Sequence variants of a minibinder against methylated-DNA--[protein]-cysteine S-methyltransferase

The binder covers a surface of methylated-DNA--[protein]-cysteine S-methyltransferase formed mainly by a helix near the N terminus, the end of a second helix and the loop that follows it. This patch mixes aromatic rings and prolines with glutamines and positively charged side chains. All structures and binding outcomes described here are computed by a predictive model, and none is measured experimentally.

Target sequence: MTPFQKQCYQALRQQVPRGKVITYAGLAKLIGHPNAYRAVGSAMNKNPFAPKVPCHRVVKSNGELGGFADDIKIKIKRLQREGVQVSNNRIVDFKNQVLEVS

Starting binder sequence: MKIELEENKKLNSTAVSLKDDNGGGIEVIIVPKEKNSNSDVVELKLLEIDEKTGEMSFKEKEVSKKKADELMKKYSSTEEGLYKLLEELIKLLN

Structure prediction before any mutation:
């Protein structure tokens, strides 16, 4: 596991609470690597500690759930259990559900 | 506290997790090294979360597949069995 992966997982666990989501770019910015959104995507796909490391809370900038390799259904289920509504593979009321990173 | 065993078919891994009510806990994951490599070894991955700070620590170690398989068969899937299994897996990481 790379230092970058650990950084992603730590920030995600500590700073993206149940009932909220963050974008790939938002998480990259949160850990101080604002251009590394593709590497964040790779770290989410390789996450062996789901759901303790809640990669299901990371979504695309347009509110689409984005590429889990094979398992969009599990992502939807986990988000719904946390009170995040999903319709047509998109976060409902995305502006109010997404954490913004300054 | 809650202890669970869970399989992840996508990653071909098995996780034994102990979670407290405050979001802390311990998880050990048993992962095949790679599907196309000789399967003499597996990788153990440890996640530990401090209940007070939320800080995570990680440890990884290659261990004998035979030893890991023996431990997985030795202990029942009961709560007591899973506690003993977790303890033994952590010993292999040391």
């Amino acid at each position: 596991m790379t230092p970058f992966q650990k950084q992603c997982y730590q920030a995600l666990r500590q700073q993206v609470p149940r009932g909220k989501v963050i974008t790939y770019a938002g998480l990259a910015k949160l850990i101080g690597h604002p251009n590394a959104y593709r590497a964040v995507g790779s770290a989410m796909n390789k996450n062996p500690f789901a759901p303790k490391v809640p990669c299901h809370r990371v979504v695309k900038s347009n509110g689409e759930l984005g590429g889990f390799a094979d398992d969009i259904k599990i992502k939807i289920k986990r988000l719904q259990r946390e009170g995040v509504q999903v319709s047509n593979n998109r976060i409902v009321d995305f502006k109010n559900q997404v954490l913004e990173v300054s | 506290m809650k202890i669970e065993l869970e399989e992840n078919k996508k990653l071909n891994s098995t996780a034994v997790s102990l979670k407290d009510d405050n979001g802390g806990g311990i998880e050990v994951i048993i992962v095949p090294k790679e599907k196309n490599s000789n399967s003499d070894v597996v990788e153990l991955k440890l996640l530990e979360i401090d209940e007070k700070t939320g800080e995570m620590s990680f440890k990884e170690k290659e261990v004998s597949k035979k030893k890991a398989d023996e431990l997985m068969k030795k202990y029942s899937s009961t709560e007591e069995g899973l506690y003993k299994l977790l303890e033994e897996l952590i010993k292999l990481l040391n």

The 94-residue binder meets the target with its strands and loops. Its fifth strand runs along target Met1, Lys6, Tyr9, Gln10, Arg13 and Gln14, while its third and fourth strands cover target loop residues Pro48, Phe49 and Lys52. Each trial changes the binder and is compared with the working design, the best variant up to that point.

Trial 1. Lys19→Ser/Met56→Leu replaces a second-strand lysine that grazes target Lys52 and a fifth-strand methionine that rests on target Tyr9, Gln10 and Arg13. The variant is far superior by the score and becomes the working design. Binder Ser19 hydrogen-bonds to target Lys52, while Leu56 keeps the methionine's packing and its backbone hydrogen bond to target Gln10. Removing a like charge near the target lysine may help, as may the less flexible leucine, but the two effects are not separated.

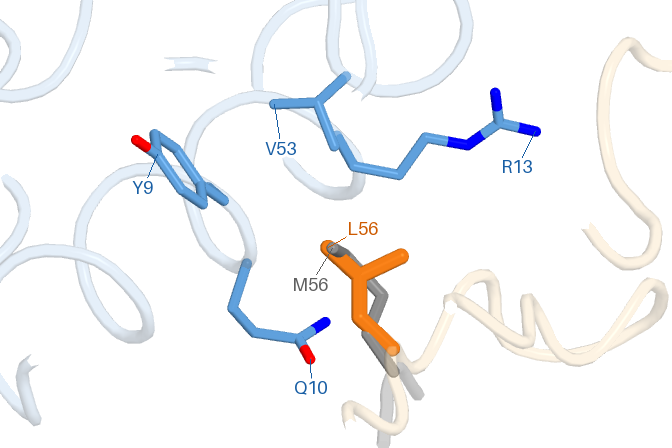
Met56→Leu is shown with the old side chain in gray, the new one in orange and target Tyr9, Gln10, Arg13 and Val53 in blue. Throughout, dashed lines are the polar contacts of just the one model drawn; the discussion ignores those that don't recur across predictions.

Trial 2. Asn22→Tyr/Leu47→Trp/Ile49→Asp alters a loop residue in slight contact with target Arg13 and two fourth-strand residues. Binder Leu47 lies against target Phe49 and Lys52, and binder Ile49 against target Arg13 and Lys52. The variant comes out far behind in the prediction and is dropped. It cannot be placed reliably on the target, so its contacts are unknown. Crowding by tryptophan and loss of the isoleucine's nonpolar surface are both possible causes.

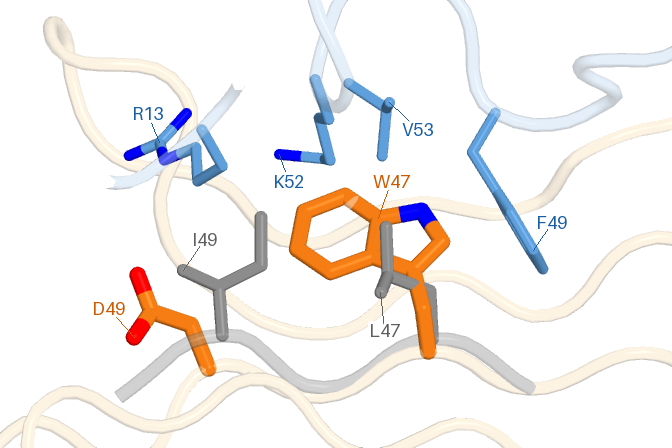
Leu47→Trp/Ile49→Asp is overlaid on the earlier design's pose, beside target Arg13, Phe49, Lys52 and Val53.

Trial 3. Glu6→Ile/Lys33→Pro/Gly54→Asn changes a first-strand and a loop residue, neither in steady contact with the target, and a fifth-strand glycine that skims target Gln10, Arg13 and Gln14. The variant comes out ahead in the prediction, and all three changes are carried forward. Binder Asn54 packs against target Arg13 and Gln14, hydrogen-bonds to the arginine and makes a backbone bond to target Gln10. Binder Ser17 and the Leu18 backbone also gain bonds to target Lys52. Of the three new residues only the asparagine engages the target, making it a plausible but unproven source of the gain.

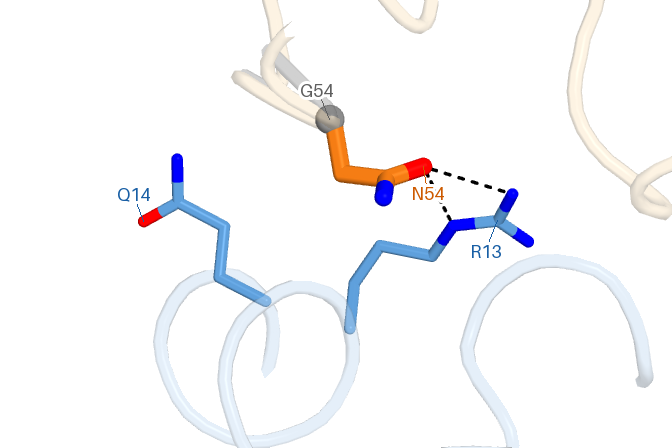
Gly54→Asn is shown with target Arg13 and Gln14.

Trial 4. Lys10→Phe/Gly23→Tyr/Thr53→Gln affects three loop positions. The lysine hydrogen-bonds to target Asn45 and forms a salt bridge with target Asp71, while the glycine and threonine make backbone bonds to target Arg13 and Gln14, respectively. The result is inferior by the score and is not kept. Both backbone bonds survive, and binder Tyr23 adds packing against target Pro51 and Lys52, but binder Phe10 finds no stable partner. Losing the lysine's polar contacts probably outweighs the added packing.

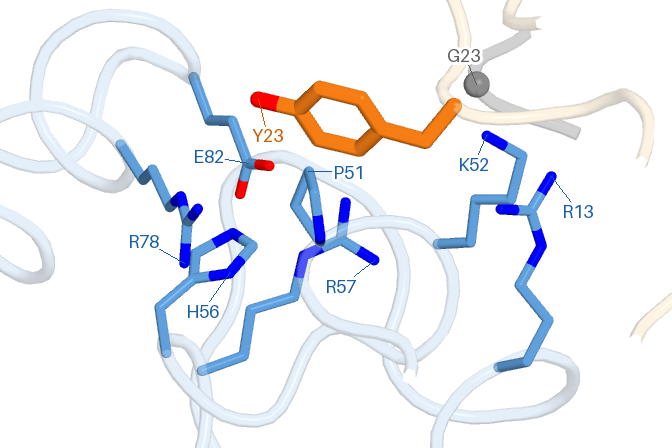
Gly23→Tyr is shown among target residues including Arg13, Pro51 and Lys52.

Trial 5. Ile49→Trp enlarges the fourth-strand side chain that rests on target Arg13 and Lys52. This single change is far inferior by the score, and isoleucine stays. Tryptophan touches the same two residues, and binder Lys45 gains contact with target Pro48. However, binder Leu18 and Ser19 lose their hydrogen bonds to target Lys52, and binder Asn22 loses its backbone bond to target Arg13. The large ring appears to disturb the polar network around these two basic residues.

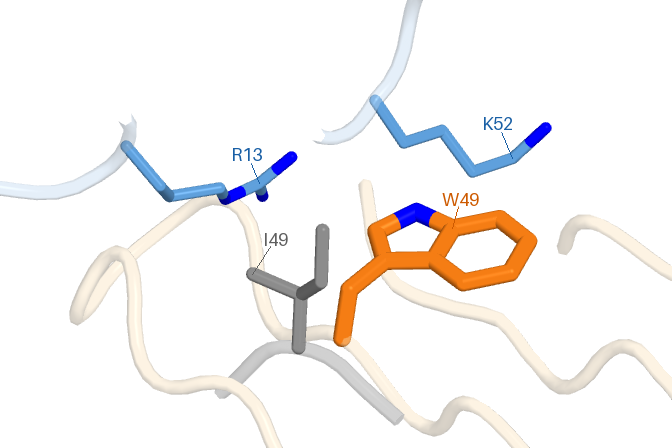
Ile49→Trp is shown beside target Arg13 and Lys52.

Trial 6. Leu11→Phe/Phe58→Gly alters a loop leucine lying on target Pro48 and a fifth-strand ring that contacts target Met1, Lys6, Tyr9 and Phe49. The pair comes out behind in the prediction and is discarded. Binder Phe11 spreads across target Lys46, Asn47 and Pro48, whereas binder Gly58 holds no lasting contact. The wider loop contact seemingly cannot make up for vacating a largely nonpolar site, and glycine may also loosen the strand.

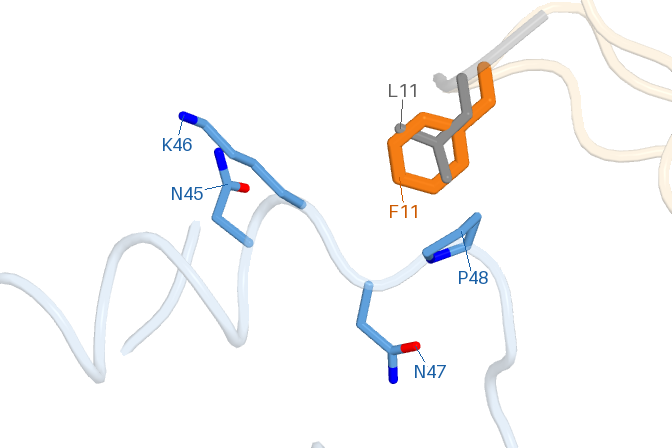
Leu11→Phe is shown with target Asn45, Lys46, Asn47 and Pro48.

Trial 7. Asn54→Glu/Leu56→Tyr replaces the asparagine that hydrogen-bonds to target Arg13 and the leucine seated on target Tyr9, Gln10 and Arg13. In the prediction the variant comes out far behind, and the working design stands. Binder Glu54 forms a salt bridge with target Arg13, and binder Tyr56 extends to target Lys52 and Val53, bonding to the lysine's backbone. Packing against target Gln14 is lost, as is the bond from binder Asn22 to target Arg13. These contacts do not readily explain so large a drop, although the tyrosine may be too bulky.

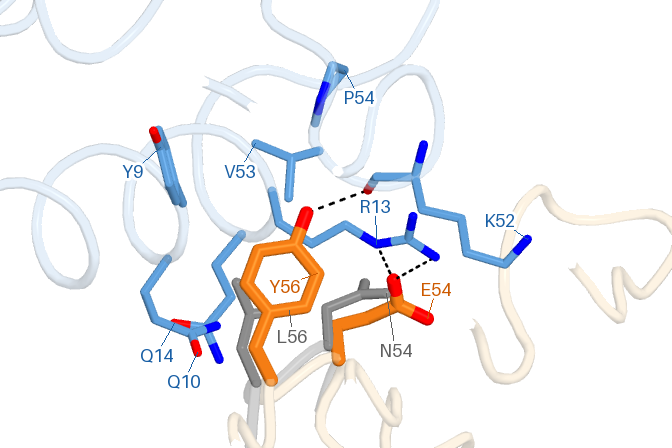
Asn54→Glu/Leu56→Tyr is shown with target residues including Tyr9, Gln10, Arg13, Lys52 and Val53.

Trial 8. Lys10→Ile puts a branched hydrocarbon in place of the loop lysine that bonds to target Asn45 and Asp71. The variant is inferior by the score, so lysine is retained. Isoleucine makes no steady target contact, just like phenylalanine in trial 4. Because this change is made alone, it supports the inference that the site favors a long side chain with a positive, hydrogen-bonding tip.

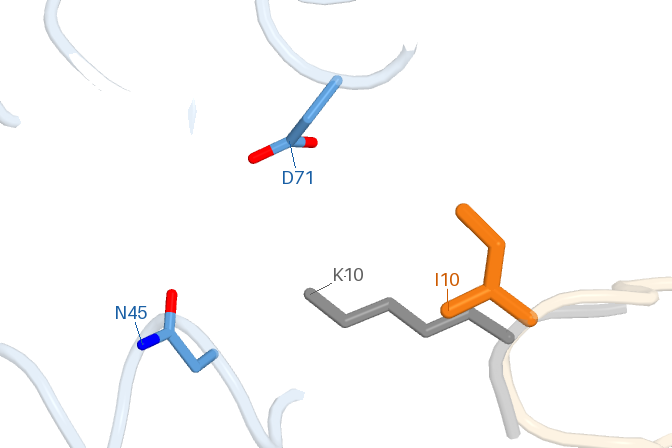
Lys10→Ile is shown beside target Asn45 and Asp71.

Trial 9. Asn54→Gly/Thr78→Ser removes the side chain that contacts target Arg13 and Gln14 and alters a loop residue with no regular target partner. The variant comes out behind in the prediction and is set aside. Binder Gly54 only brushes the target helix, and binder Asn22 loses its bond to target Arg13. This is consistent with a useful role for the asparagine in this working design, though the serine may contribute to the loss.

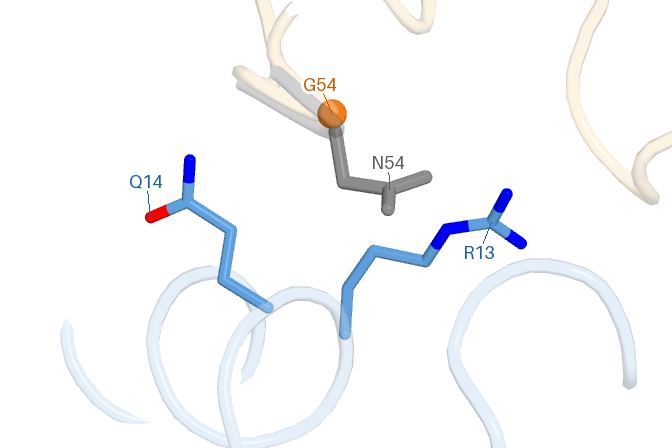
Asn54→Gly is shown with target Arg13 and Gln14.

Trial 10. Phe58→Asp substitutes a short acid for the ring that lies among target Met1, Lys6, Tyr9 and Phe49. By the score the variant is inferior, and phenylalanine stays. Aspartate touches only target Met1. Binder Lys45 also loses contact with target Phe49, and binder Glu60 its bond to the target Met1 backbone, although binder Lys10 gains packing against target Asn45. Together with trial 6, this suggests that the site needs nonpolar bulk despite the nearby target lysine.

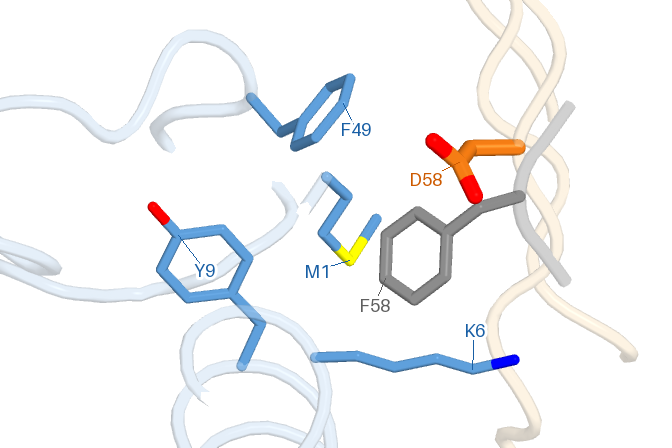
Phe58→Asp is shown among target Met1, Lys6, Tyr9 and Phe49.

Trial 11. Ile29→Ala shortens a third-strand side chain that sits against target Pro48 and Phe49. The variant is superior by the score and becomes the working design. Alanine scarcely reaches either residue, but binder Lys45 now packs against target Pro48, and binder Glu34 forms a salt bridge with target Lys46. The smaller side chain may let the target loop settle against other parts of the binder.

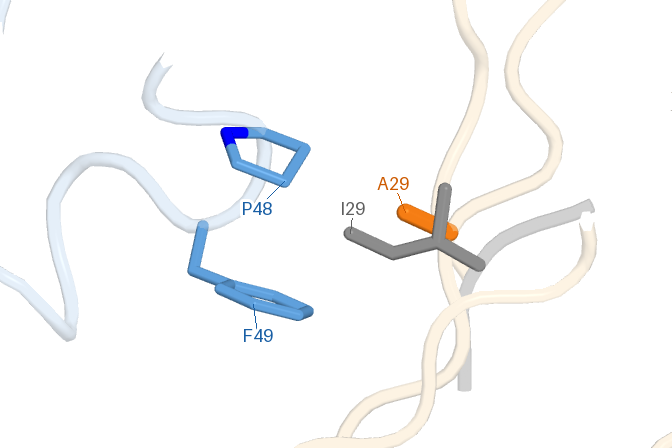
Ile29→Ala is shown beside target Pro48 and Phe49.

Trial 12. Lys45→Phe/Glu55→Asp changes a fourth-strand lysine lying on target Pro48 and Phe49 and a fifth-strand glutamate that grazes target Gln10 and Gln14. The variant is about level by the score and is not adopted. Binder Phe45 adds contact with target Met1, binder Asp55 hydrogen-bonds to target Gln14, and binder Ala29 meets target Pro48. These gains may be offset by losses, since binder Asn22, Glu27 and Glu34 give up contacts with target Arg13, Lys52 and Lys46, respectively.

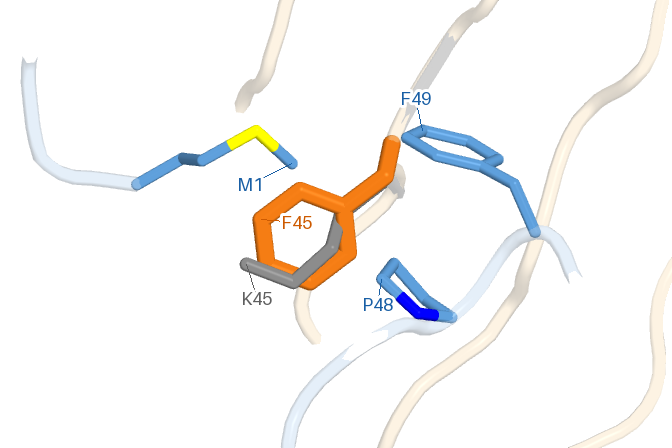
Lys45→Phe is shown with target Met1, Pro48 and Phe49.

Trial 13. Ile6→Trp/Asn54→His/Leu56→Asp alters a first-strand residue that now skims target Ala50 and Pro51, the asparagine bonded to target Arg13, and the leucine on target Tyr9, Gln10 and Arg13. The combination comes out behind in the prediction and is dropped. Binder Trp6 packs against target Pro51, and binder His54 makes backbone bonds to target Arg13 and Gln14. Binder Asp56 forms a salt bridge with target Arg13 but leaves target Tyr9, while binder Leu18, Asn22 and Gly23 lose backbone bonds to the target. The new charge pair may be a poor substitute for the leucine's fit, though no single change is isolated.

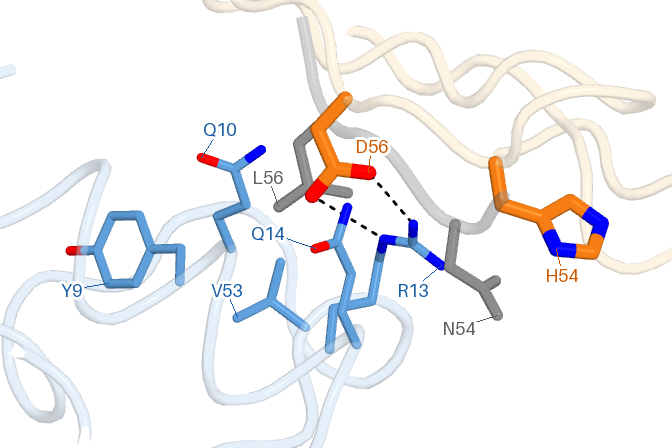
Asn54→His/Leu56→Asp is shown with target Tyr9, Gln10, Arg13, Gln14 and Val53.

Trial 14. Glu55→Leu removes the charge from a fifth-strand position in marginal contact with target Gln10 and Gln14. The prediction is essentially unchanged, and the working design keeps glutamate. Leucine touches the same residues just as lightly, which suggests that this side chain contributes little to the interface.

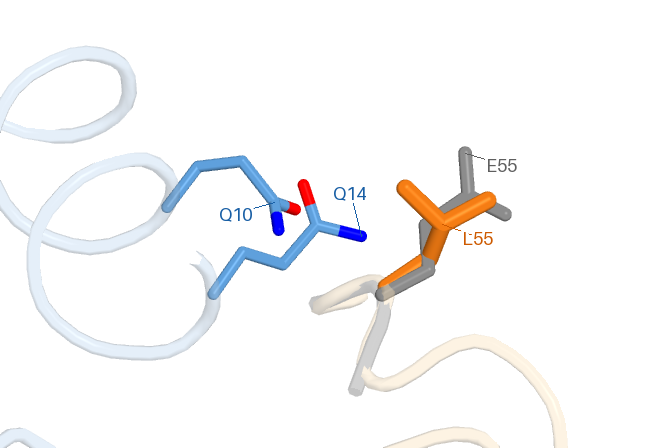
Glu55→Leu is shown beside target Gln10 and Gln14.

Trial 15. Ala29→Ile/Glu55→Asp changes two residues in light contact with the target, the first at target Pro48 and Phe49 and the second at target Gln10 and Gln14. The variant is inferior by the score and is not kept. Isoleucine again packs against the target loop, aspartate bonds to target Gln14, and binder Glu27 trades packing for a salt bridge with target Lys52. The contacts that binder Glu34 and Lys45 gain in trial 11 disappear. Isoleucine is the likelier cause, since trial 11 tests that position alone.

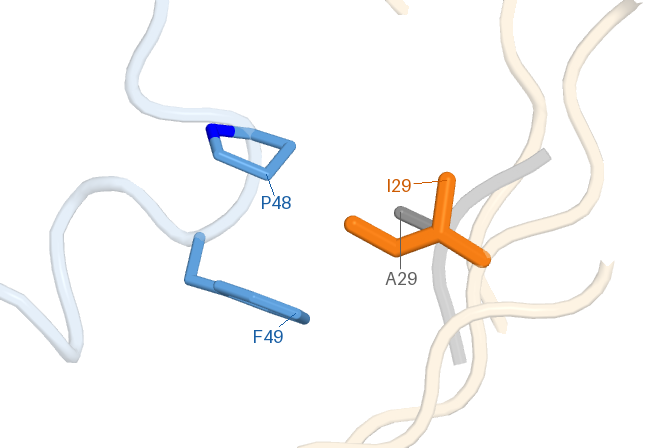
Ala29→Ile is shown with target Pro48 and Phe49.

Trial 16. Asn54→Gly/Ala68→Val replaces the asparagine that bonds to target Gln10 and Arg13, along with a helix residue that has no steady target contact. The variant comes out about even in the prediction, and the working design is retained. Binder Gly54 makes a backbone bond to target Gln14, while binder Asn22 and Glu34 lose their links to target Arg13 and Lys46. The new bond may partly compensate. Set beside trial 9, the result suggests that the value of asparagine here depends on the rest of the sequence.

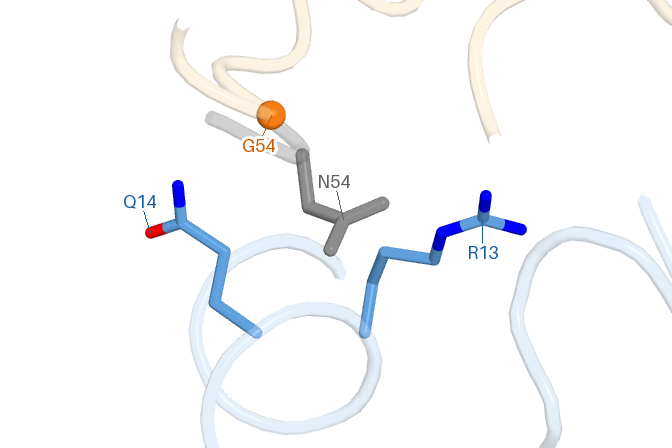
Asn54→Gly is shown beside target Arg13 and Gln14.

Trial 17. Lys45→Tyr/Glu55→Thr/Glu60→Trp changes the lysine on target Pro48 and Phe49, the glutamate near target Gln10 and Gln14, and a fifth-strand glutamate that hydrogen-bonds to the target Met1 backbone. The variant is inferior by the score and is discarded. Binder Tyr45 adds packing against target Met1, binder Trp60 lies on target Met1 and Lys6, and binder Thr55 remains peripheral. Binder Asn54 gains a backbone bond to target Gln14, but the bond to target Met1 is gone, as are polar contacts from binder Leu18, Asn22 and Glu34. The extra aromatic surface apparently does not repay these losses.

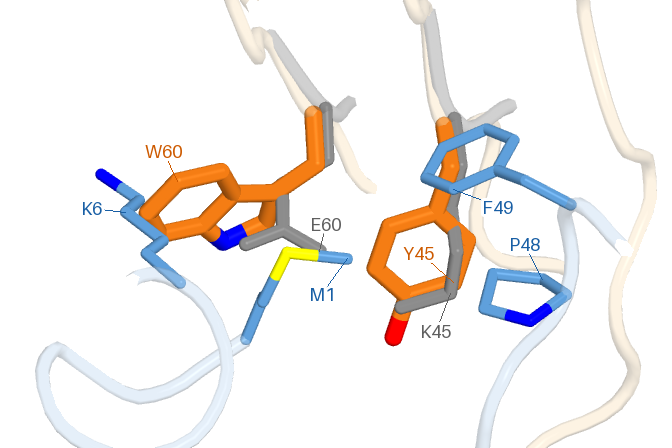
Lys45→Tyr/Glu60→Trp is shown with target Met1, Lys6, Pro48 and Phe49.

Trial 18. Asn54→Tyr/Phe58→Trp enlarges the asparagine at target Gln10 and Arg13 and the ring among target Met1, Lys6, Tyr9 and Phe49. The pair comes out behind in the prediction and is not adopted. Tryptophan keeps the phenylalanine's partners, but binder Tyr54 makes only a backbone bond to target Gln14, and binder Glu34 loses its salt bridge with target Lys46. Either the lost polar contacts or a poorer fit of the larger ring could be responsible.

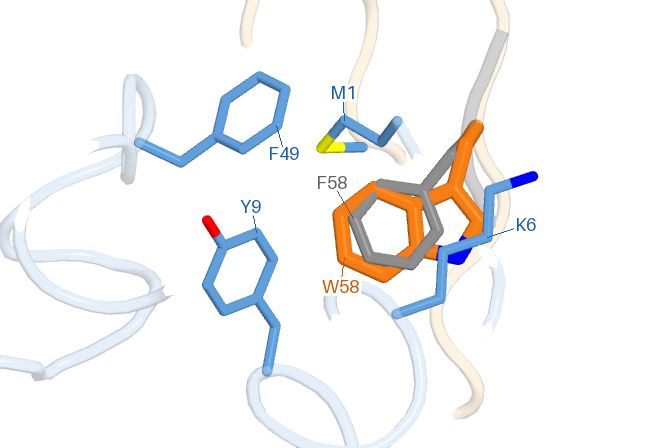
Phe58→Trp is shown among target Met1, Lys6, Tyr9 and Phe49.

The best design overall is that of trial 11, which differs from the start by Glu6→Ile/Lys19→Ser/Ile29→Ala/Lys33→Pro/Gly54→Asn/Met56→Leu. It is far superior to the start by the score, and its interface is predicted with confidence.

Final binder sequence: MKIELIENKKLNSTAVSLSDDNGGGIEVAIVPPEKNSNSDVVELKLLEIDEKTNELSFKEKEVSKKKADELMKKYSSTEEGLYKLLEELIKLLN

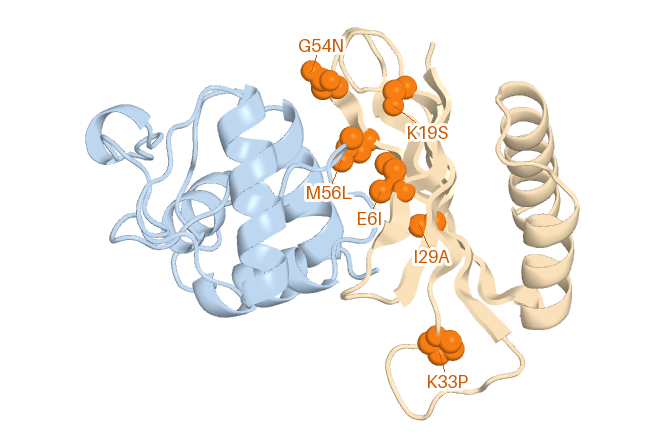
The final complex is shown with the target in pale blue, the binder in pale orange and the side chains that differ from the start as orange spheres.

Against this target, the predictions favor nonpolar side chains of moderate size at the center of the interface. Binder Phe58 sits among target Met1, Lys6, Tyr9 and Phe49, and binder Leu56 rests on target Tyr9, Gln10 and Arg13. Binder Leu47 and Ile49 together cover target Phe49, Lys52 and Arg13. At binder position 29, facing target Pro48 and Phe49, alanine is preferred to isoleucine.

Around this center, the predictions favor a network of polar contacts. Binder Lys10 reaches target Asn45 and Asp71, binder Ser17, Ser19 and the Leu18 backbone hold target Lys52, and binder Asn22 and Gly23 make backbone bonds to target Arg13. Binder Asn54 also engages that arginine, although glycine is tolerated in one setting. Acidic residues at binder positions 34 and 60 meet target Lys46 and the target Met1 backbone, while binder position 55 appears permissive.

The predictions disfavor a nonpolar residue at binder position 10, tryptophan at 49 and loss of the ring at 58. Variants with tyrosine or aspartate at binder position 56 also fall behind, though always alongside other changes. Extra aromatic packing or a new salt bridge is not expected to improve binding when it displaces the hydrogen bonds around target Arg13 and Lys52.